# Designing a minibinder for a Streptomyces DUF4145 protein

The target is a DUF4145 domain-containing protein from Streptomyces.

Target sequence: MADSVPTAAVVTAWDVLERLCREAVLARGLGWQPADVASLGRALVACGLPTGSAAVLTRLRGLRDRAQHLSNGVTPGAARDVIDACLALAREIETLRGG

Starting binder: GEEEERAEIARLRREIAPLINEFFRKYLAEIDRNPPPGEEMRAEQRRAANRLRRLMLDELNDMSAAELRDLKRFYEELLAA

Predicted structure:
Amino acid sequence: MADSVPTAAVVTAWDVLERLCREAVLARGLGWQPADVASLGRALVACGLPTGSAAVLTRLRGLRDRAQHLSNGVTPGAARDVIDACLALAREIETLRGG
Amino acid sequence: GEEEERAEIARLRREIAPLINEFFRKYLAEIDRNPPPGEEMRAEQRRAANRLRRLMLDELNDMSAAELRDLKRFYEELLAA
């Protein structure tokens, strides 16, 4: 019931982003508290991510969590906006690693 | 009661919207001050930020009082730093 194509796409985009974030933090030998996106954000700031970008990361997690709890899921437009924000931040994370 | 809760929700929406706008104003300014490599990536970040701002403003209409109280605290702490 809570699963829909737009919701599934949001969850997938978030999972990819979170994986890239974790990889970036681990590559620098830093840790973070599991299930605590704020701690992951702080570790990313220590890696050079702007604090505003870390705040956006926290909000995207919140939007993903909300999408999973809505019985009708998110609209396709809202899903696209979240996915685009995830992709933009993922590219920022990849640039931070310096390729 | 319920009337008081509805008043609280309306008040919180009015208080949070400026906080969201102020955060994104600062966020966009930081993108301009310290841009990513390449104009394409910068433009993408700015577009994504503006769309996300609108989405977050729209979502205020769907949040409970408890969610709104947490969100207000989030932005207040963020902007105070």

All structures and effects here are computed rather than measured, and come from comparing predicted interfaces.

## The third helix and its neighbours

What does F74→L do in helix 3 of the binder?

Predicted binding is far weaker, so the starting binder remains the working design. F74 lies against target A55, T58 and R59, whereas the leucine variant cannot be placed reliably on the target. A flat aromatic ring probably covers this patch in a way that a smaller, branched side chain cannot.

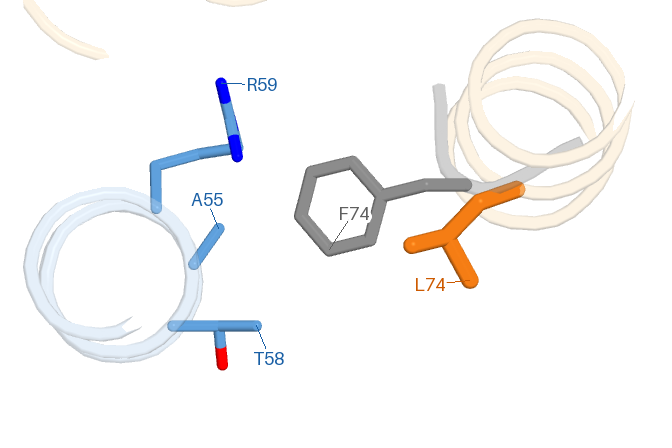
F74→L is overlaid on the earlier pose, with the old side chain gray, the new one orange and target A55, T58 and R59 blue. Only one of the repeated predictions is pictured each time, with dashes for its possible hydrogen bonds; the discussion ignores those that don't recur across predictions.

What if F74→L comes with L71→Y in helix 3, plus Q45→M and L55→V in helix 2?

The set is predicted to destabilize the complex severely and is dropped. Originally, binder L71 meets target R59, L55 meets target A78, and Q45 grazes target A88 and E92. No dependable arrangement emerges afterwards. F74→L could account for that by itself, so the other mutations cannot be judged.

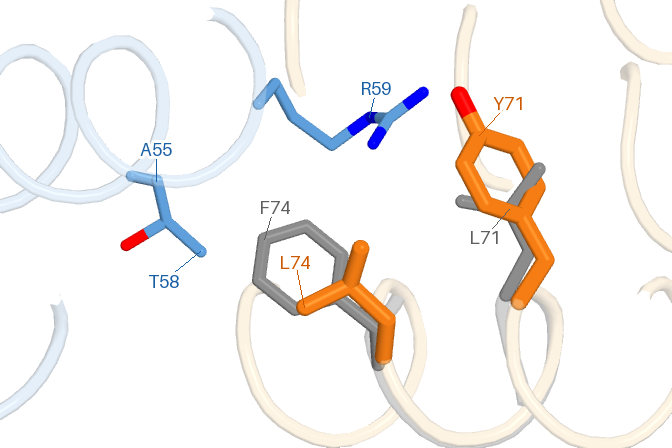
F74→L and L71→Y are overlaid on the earlier pose beside target A55, T58 and R59.

## The loop between helices 1 and 2

How does the binder respond to P37→F in this loop?

The modelled interface improves greatly, and this variant becomes the working design. Proline has no lasting contact with the target, while phenylalanine rests against target E92, presumably covering the nonpolar stretch of that side chain. Binder E30 also gains contact with target P50 and a hydrogen bond to the backbone of target G52, so some of the benefit may be indirect.

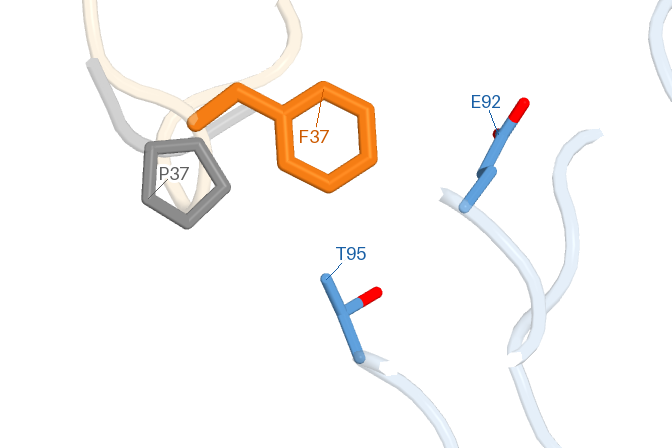
P37→F is shown with target E92 and T95.

And what follows from P36→R next door?

Predicted binding is stronger, and R36 joins F37 in the working design. This proline also lacks a steady partner, but arginine reaches target T95, lying against it and forming a hydrogen bond. Meanwhile, binder R51 loses its packing against target D81. The gain could reflect either the new contact or the release of proline's constraint on the backbone.

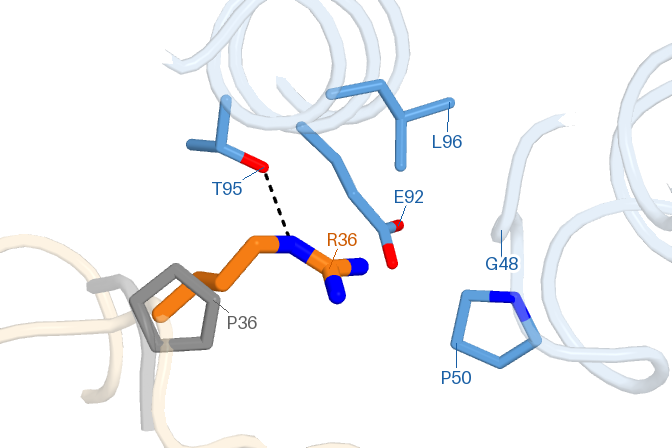
P36→R is shown with target P50, E92, T95 and L96.

## The helical face and its rim

What comes of combining Y27→L in helix 1 with A48→R, R51→K and L52→Y in helix 2?

This variant is predicted to bind far worse and is set aside. In the working design, Y27 covers target G52, S53 and V56, and R51 forms a salt bridge with target D84. Binder L52 sits against target L60 and A85, while A48 skims target D84, A85 and A88. The variant has no trustworthy bound model. Losing the ring at 27 and crowding positions 48 and 52 are both plausible causes.

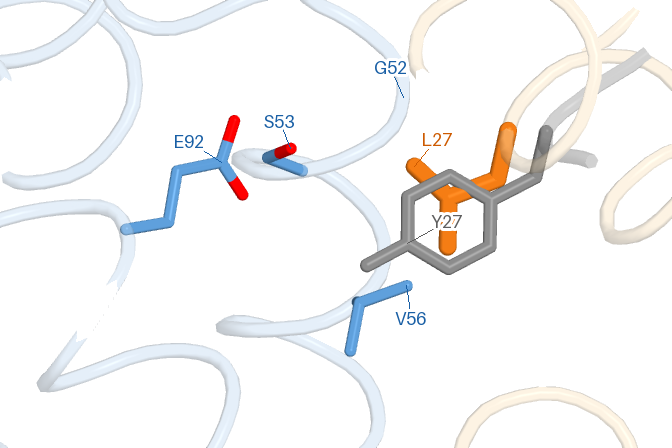
Y27→L is superimposed on the earlier pose near target G52, S53, V56 and E92.

Where does E30→Y in helix 1 leave the design?

Predicted binding is essentially unchanged, and E30 stays. Tyrosine keeps the contact with target P50 but exchanges the hydrogen bond to the target G52 backbone for packing and a hydrogen bond at target E92. Binder R51 and F74 pick up contacts with target D81 and A55, respectively. The gains and losses appear to balance.

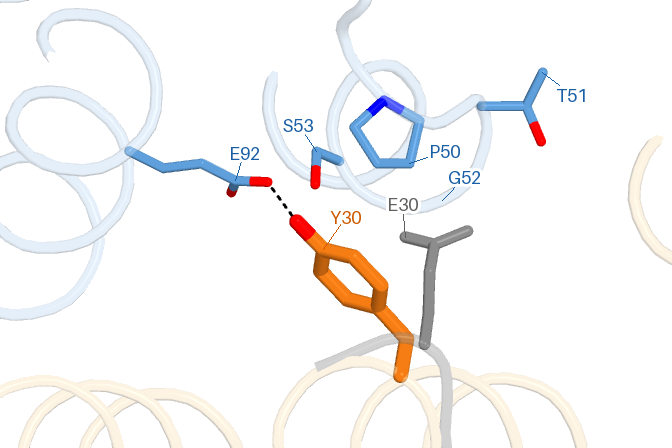
E30→Y is shown with target P50, G52 and E92.

What is the effect of D62→W at the end of helix 2?

The modelled interface is about as good as before, and the mutation is not kept. D62 makes a backbone hydrogen bond with target R66, which tryptophan only brushes. Binder M63 also loses touch with that arginine, while R51 gains a salt bridge to target D81 and F74 reaches target A55. The lost contacts may be minor, or the new ones may offset them.

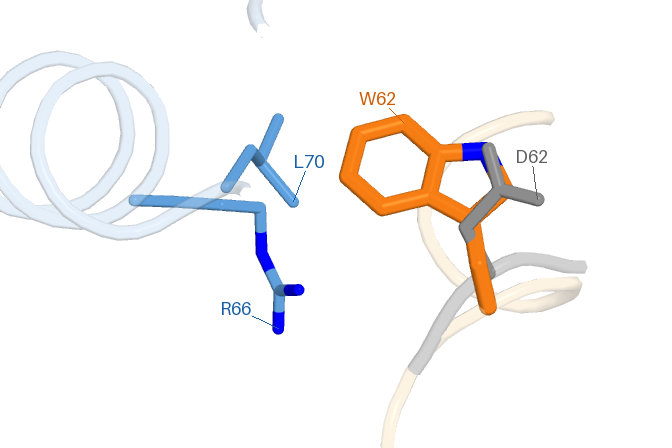
D62→W is shown with target R66 and L70.

How does Y75→W in helix 3 fare?

It is predicted to bind about equally well, so Y75 remains. The larger ring settles against target R59, which tyrosine only grazes, and binder R51 regains target D81. However, binder E30 loses its hydrogen bond to the target G52 backbone. Closer contact at one position need not improve the whole interface.

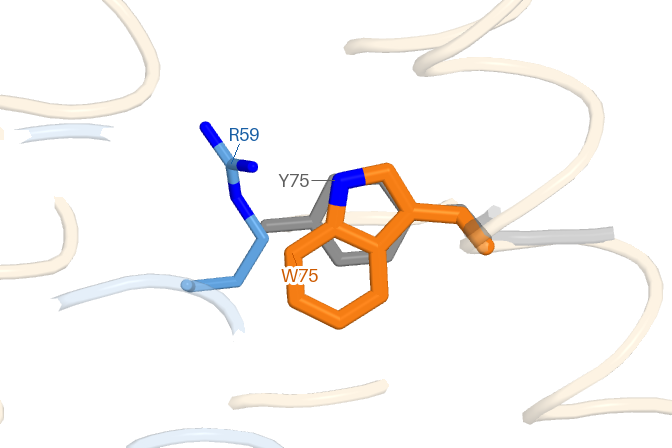
Y75→W is shown with target R59.

What happens with Q45→D in helix 2?

Predicted binding is sharply reduced, and Q45 is retained. In the current working design, glutamine lies against target A88 and hydrogen bonds to its backbone. With aspartate, the binder finds no convincing placement. Aspartate is shorter, lacks the amide hydrogen bond donor and would bring negative charge near target E92, any of which could explain the loss.

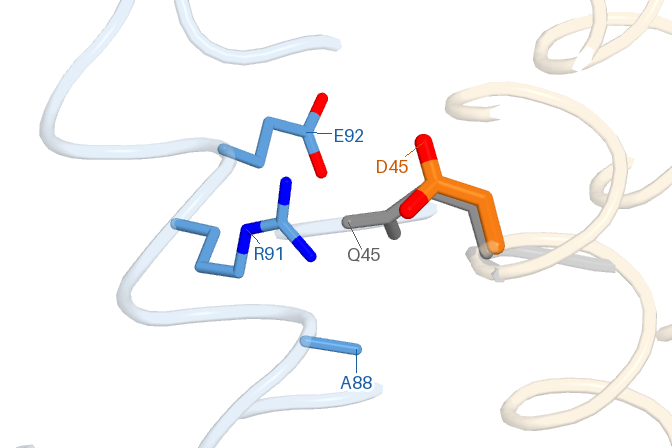
Q45→D is overlaid on the earlier pose beside target A88, R91 and E92.

What about Y27→S on its own in helix 1?

The modelled interface deteriorates badly, so tyrosine stays. Its ring spans target G52, S53 and V56, and the serine variant yields no reliable complex. Since serine also has a hydroxyl, the missing feature is probably the ring's size and reach, which suit the flat surface that a glycine leaves on a helix.

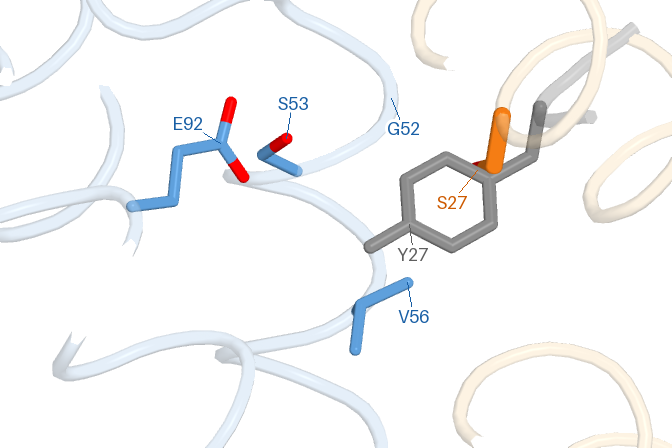
Y27→S is superimposed on the earlier pose near target G52, S53 and V56.

How do Y27→A, the loop mutation N34→R, M56→L in helix 2 and L78→A in helix 3 behave together?

They are predicted to destabilize the complex greatly, and the variant is discarded. Beforehand, binder N34 hydrogen bonds to target E92, M56 meets target R59, and L78 meets target A55. The new placement is too uncertain to interpret. Removal of the Y27 ring is a likely contributor, given the serine result, though the effects cannot be separated.

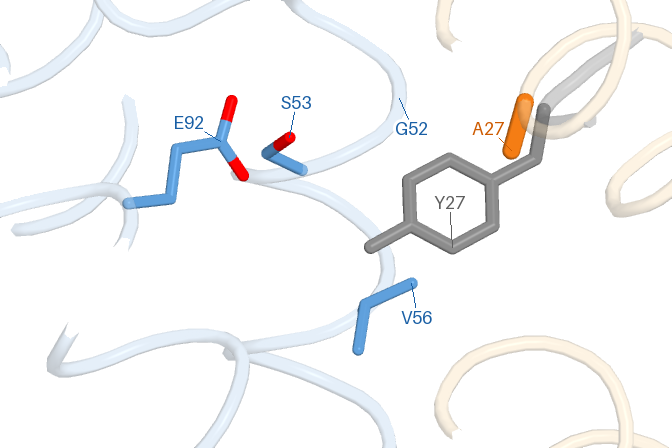
Y27→A is laid over the earlier pose with target G52, S53 and V56.

What results when Y27→L is joined by E44→Y and L52→T in helix 2 and L71→W in helix 3?

Predicted binding is much weaker, and the working design stands. Besides the Y27 patch, these mutations affect the E44 salt bridge to target R91, the L52 contacts with target L60 and A85, and the L71 contact with target R59. No credible bound structure results. Threonine may be too small and polar for the L52 site, but losing Y27 could be enough.

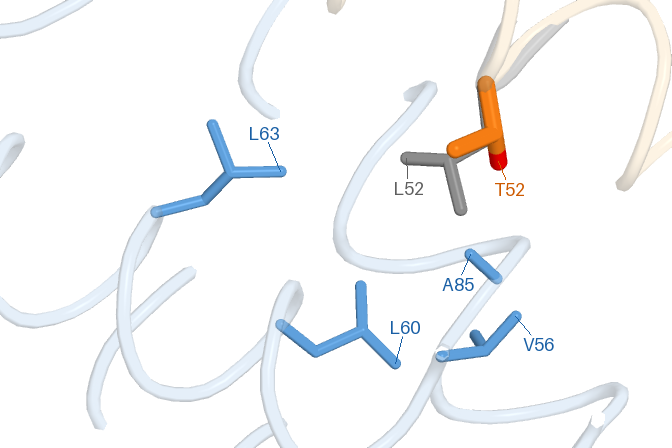
L52→T is overlaid on the earlier pose among target V56, L60, L63 and A85.

## Around target R91, E92 and T95

What does M41→H do near the start of helix 2?

The variant is predicted to bind worse and is not adopted. Methionine touches both target R91 and T95, whereas histidine keeps only R91. A flexible, nonpolar chain seems better able to span the two than a compact polar ring. Renewed contact between binder R51 and target D81 does not make up the difference.

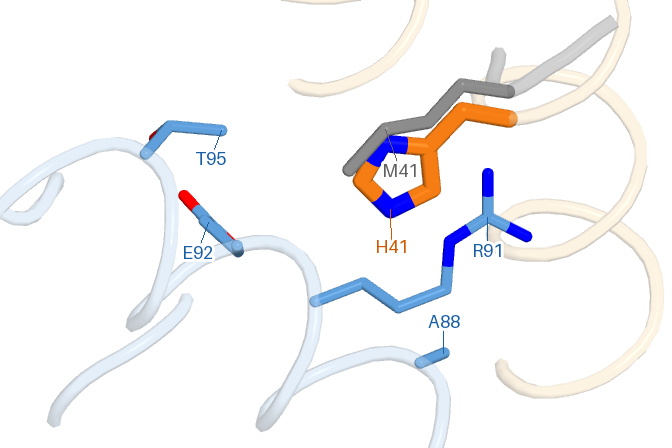
M41→H is shown with target A88, R91, E92 and T95.

How does F37→R in the loop compare?

Predicted binding is reduced, so F37 stays. Phenylalanine rests on target E92, but arginine only skims target E92 and T95, despite a charge that could pair with the glutamate. Binder R36 also loses its packing against target T95, and Q45 lets go of target A88. The ring may help seat this whole region.

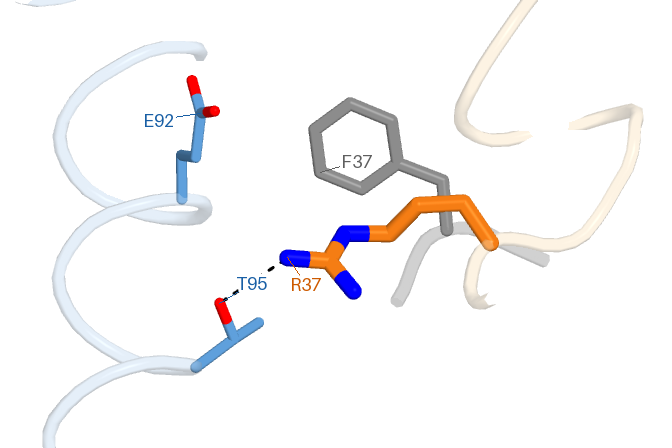
F37→R is shown with target E92 and T95.

## Around target A55 and R59

What happens when F24→H in helix 1 and M56→S in helix 2 accompany F74→Y and L78→A in helix 3?

The combination is predicted to stabilize the complex, and all four mutations enter the working design. Y74 keeps the ring's contacts with target T58 and R59, and adds packing against target A55 and a hydrogen bond to its backbone. The smaller S56 and A78 largely withdraw from target R59 and A55, respectively, while position 24 has no steady contact before or after.

Elsewhere, binder Y75 gains a hydrogen bond to target R59, E30 settles against target G52 and L55 reaches target D81, although L52 leaves target A85. Tyrosine is an appealing explanation because it adds a hydroxyl without giving up the ring, but no variant isolates it.

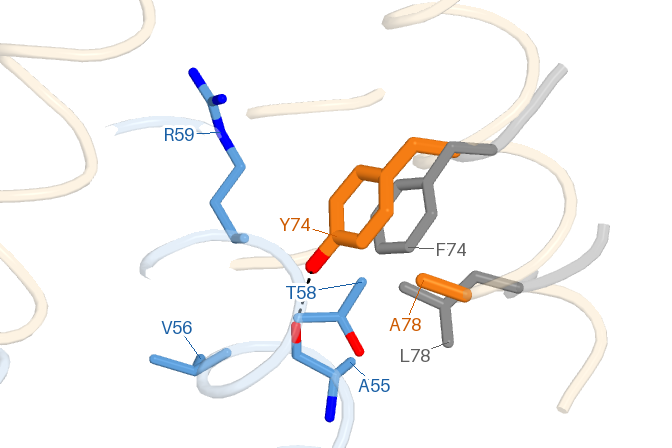
F74→Y and L78→A are shown with target A55, V56, T58 and R59.

What is the result of F23→M in helix 1 with E44→Q, S56→W and D62→N in helix 2?

The modelled interface deteriorates greatly, and none of these is carried forward. F23 covers target A55 and V56, while methionine shifts to target T51 and A55. Q44 replaces the salt bridge to target R91 with a hydrogen bond and packing, and N62 retains only a glancing contact with target R66. W56 spreads across target R59, L60 and L63.

Binder K26 and Y27 gain contacts, but E30 and N34 lose hydrogen bonds to target S53 and E92, respectively. Losing the F23 ring or adding bulk at 56 may shift how helix 1 sits.

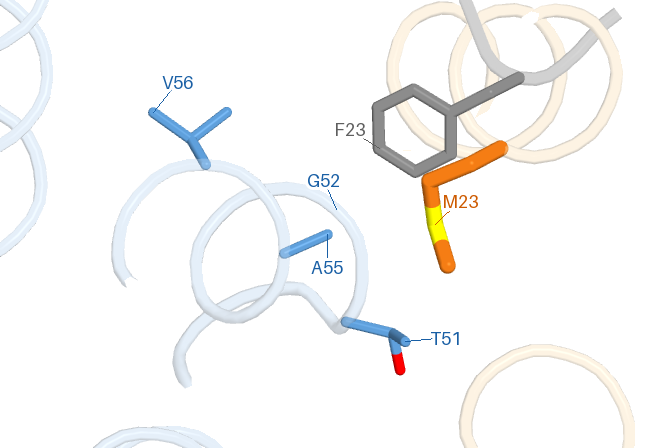
F23→M is shown with target T51, G52, A55 and V56.

## The edges of the site

What does R36→S change in the loop?

Predicted binding is about the same, and R36 is kept. Serine gives up the contact with target T95, and binder N34 loses its hydrogen bond to target E92, while binder R54 gains a salt bridge to target D81. This suggests that the earlier benefit at position 36 may owe more to removing proline than to arginine itself.

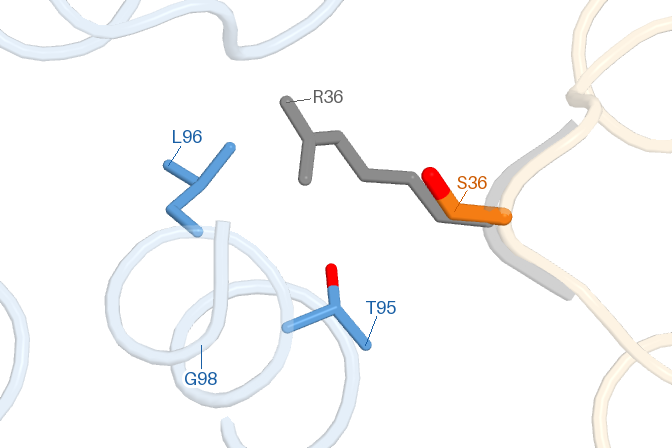
R36→S is shown with target T95, L96 and G98.

How about A66→E in helix 3 of the binder?

It leaves predicted binding practically unchanged and is not taken up. Neither side chain has a steady target partner, which probably explains why the added charge is tolerated. Binder E44 gains some packing against target R91, to no evident advantage.

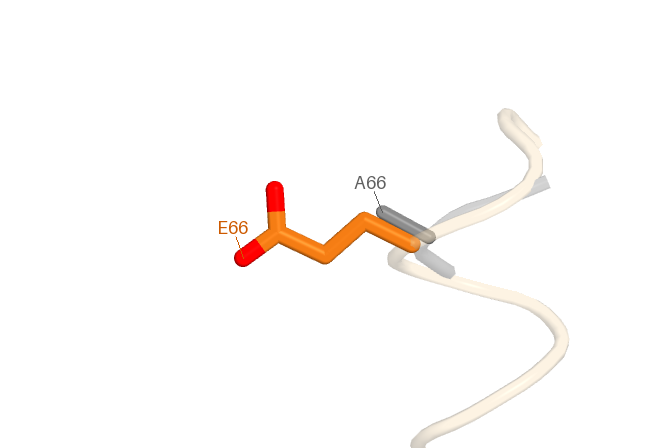
A66→E is shown with no target residue near enough to draw.

What does E44→Y do by itself in helix 2?

The modelled interface holds roughly level, so E44 stays. Tyrosine trades the salt bridge with target R91 for packing against target A88 and R91, while binder L52 loses contact with target L60. An arginine offers both a charge and a broad surface, and here either seems usable. This mutation is therefore unlikely to be the main cause of the loss in the earlier combination containing it.

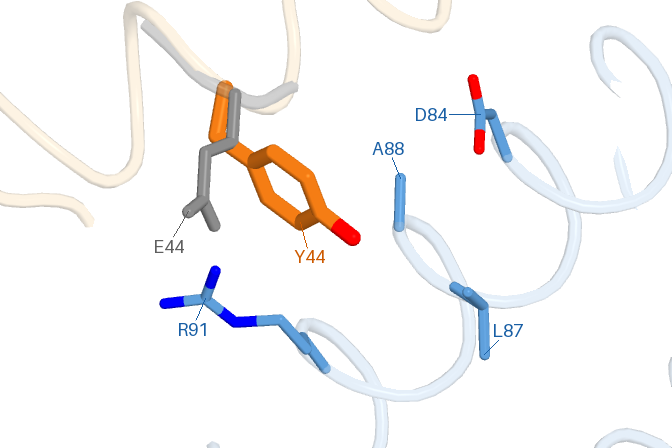
E44→Y is shown with target D84, L87, A88 and R91.

## The whole interface

The best design overall carries F24→H, P36→R, P37→F, M56→S, F74→Y and L78→A. It is predicted to bind far better than the starting binder, and its interface is modelled with confidence.

Final binder: GEEEERAEIARLRREIAPLINEFHRKYLAEIDRNPRFGEEMRAEQRRAANRLRRLSLDELNDMSAAELRDLKRYYEEALAA

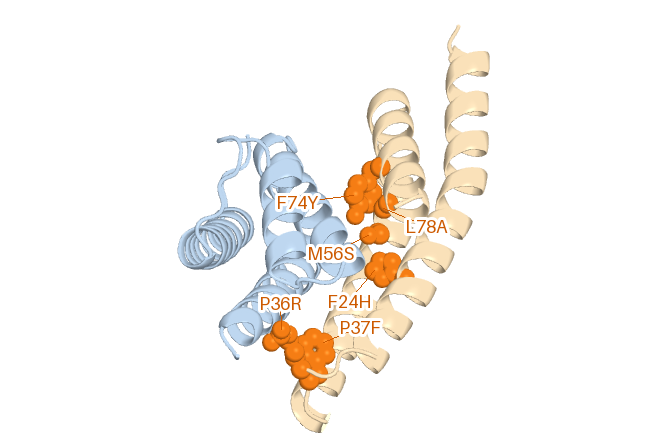
The final complex is shown with the target pale blue, the binder pale orange and side chains that differ from the start as orange spheres.

The predictions favor aromatic rings at three binder positions: 27 over target G52, S53 and V56, 37 against target E92, and 74 across target A55, T58 and R59. They also favor glutamine at 45, reaching the backbone of target A88, methionine at 41 beside target R91, and arginine or serine over proline at 36. The best model retains nonpolar contacts from binder F23, L52, L55 and L71, along with salt bridges from R51 to target D84 and from E59 and E67 to target R66, though none of these residues is tested alone.

Binder positions 30, 44, 62, 66 and 75 accept the single substitutions tried, without a clear gain. The changes to avoid, according to the predictions, are replacing the ring at 27 or 74 with a smaller side chain and placing aspartate at 45. Arginine at 37 and histidine at 41 carry lesser but still clear predicted costs.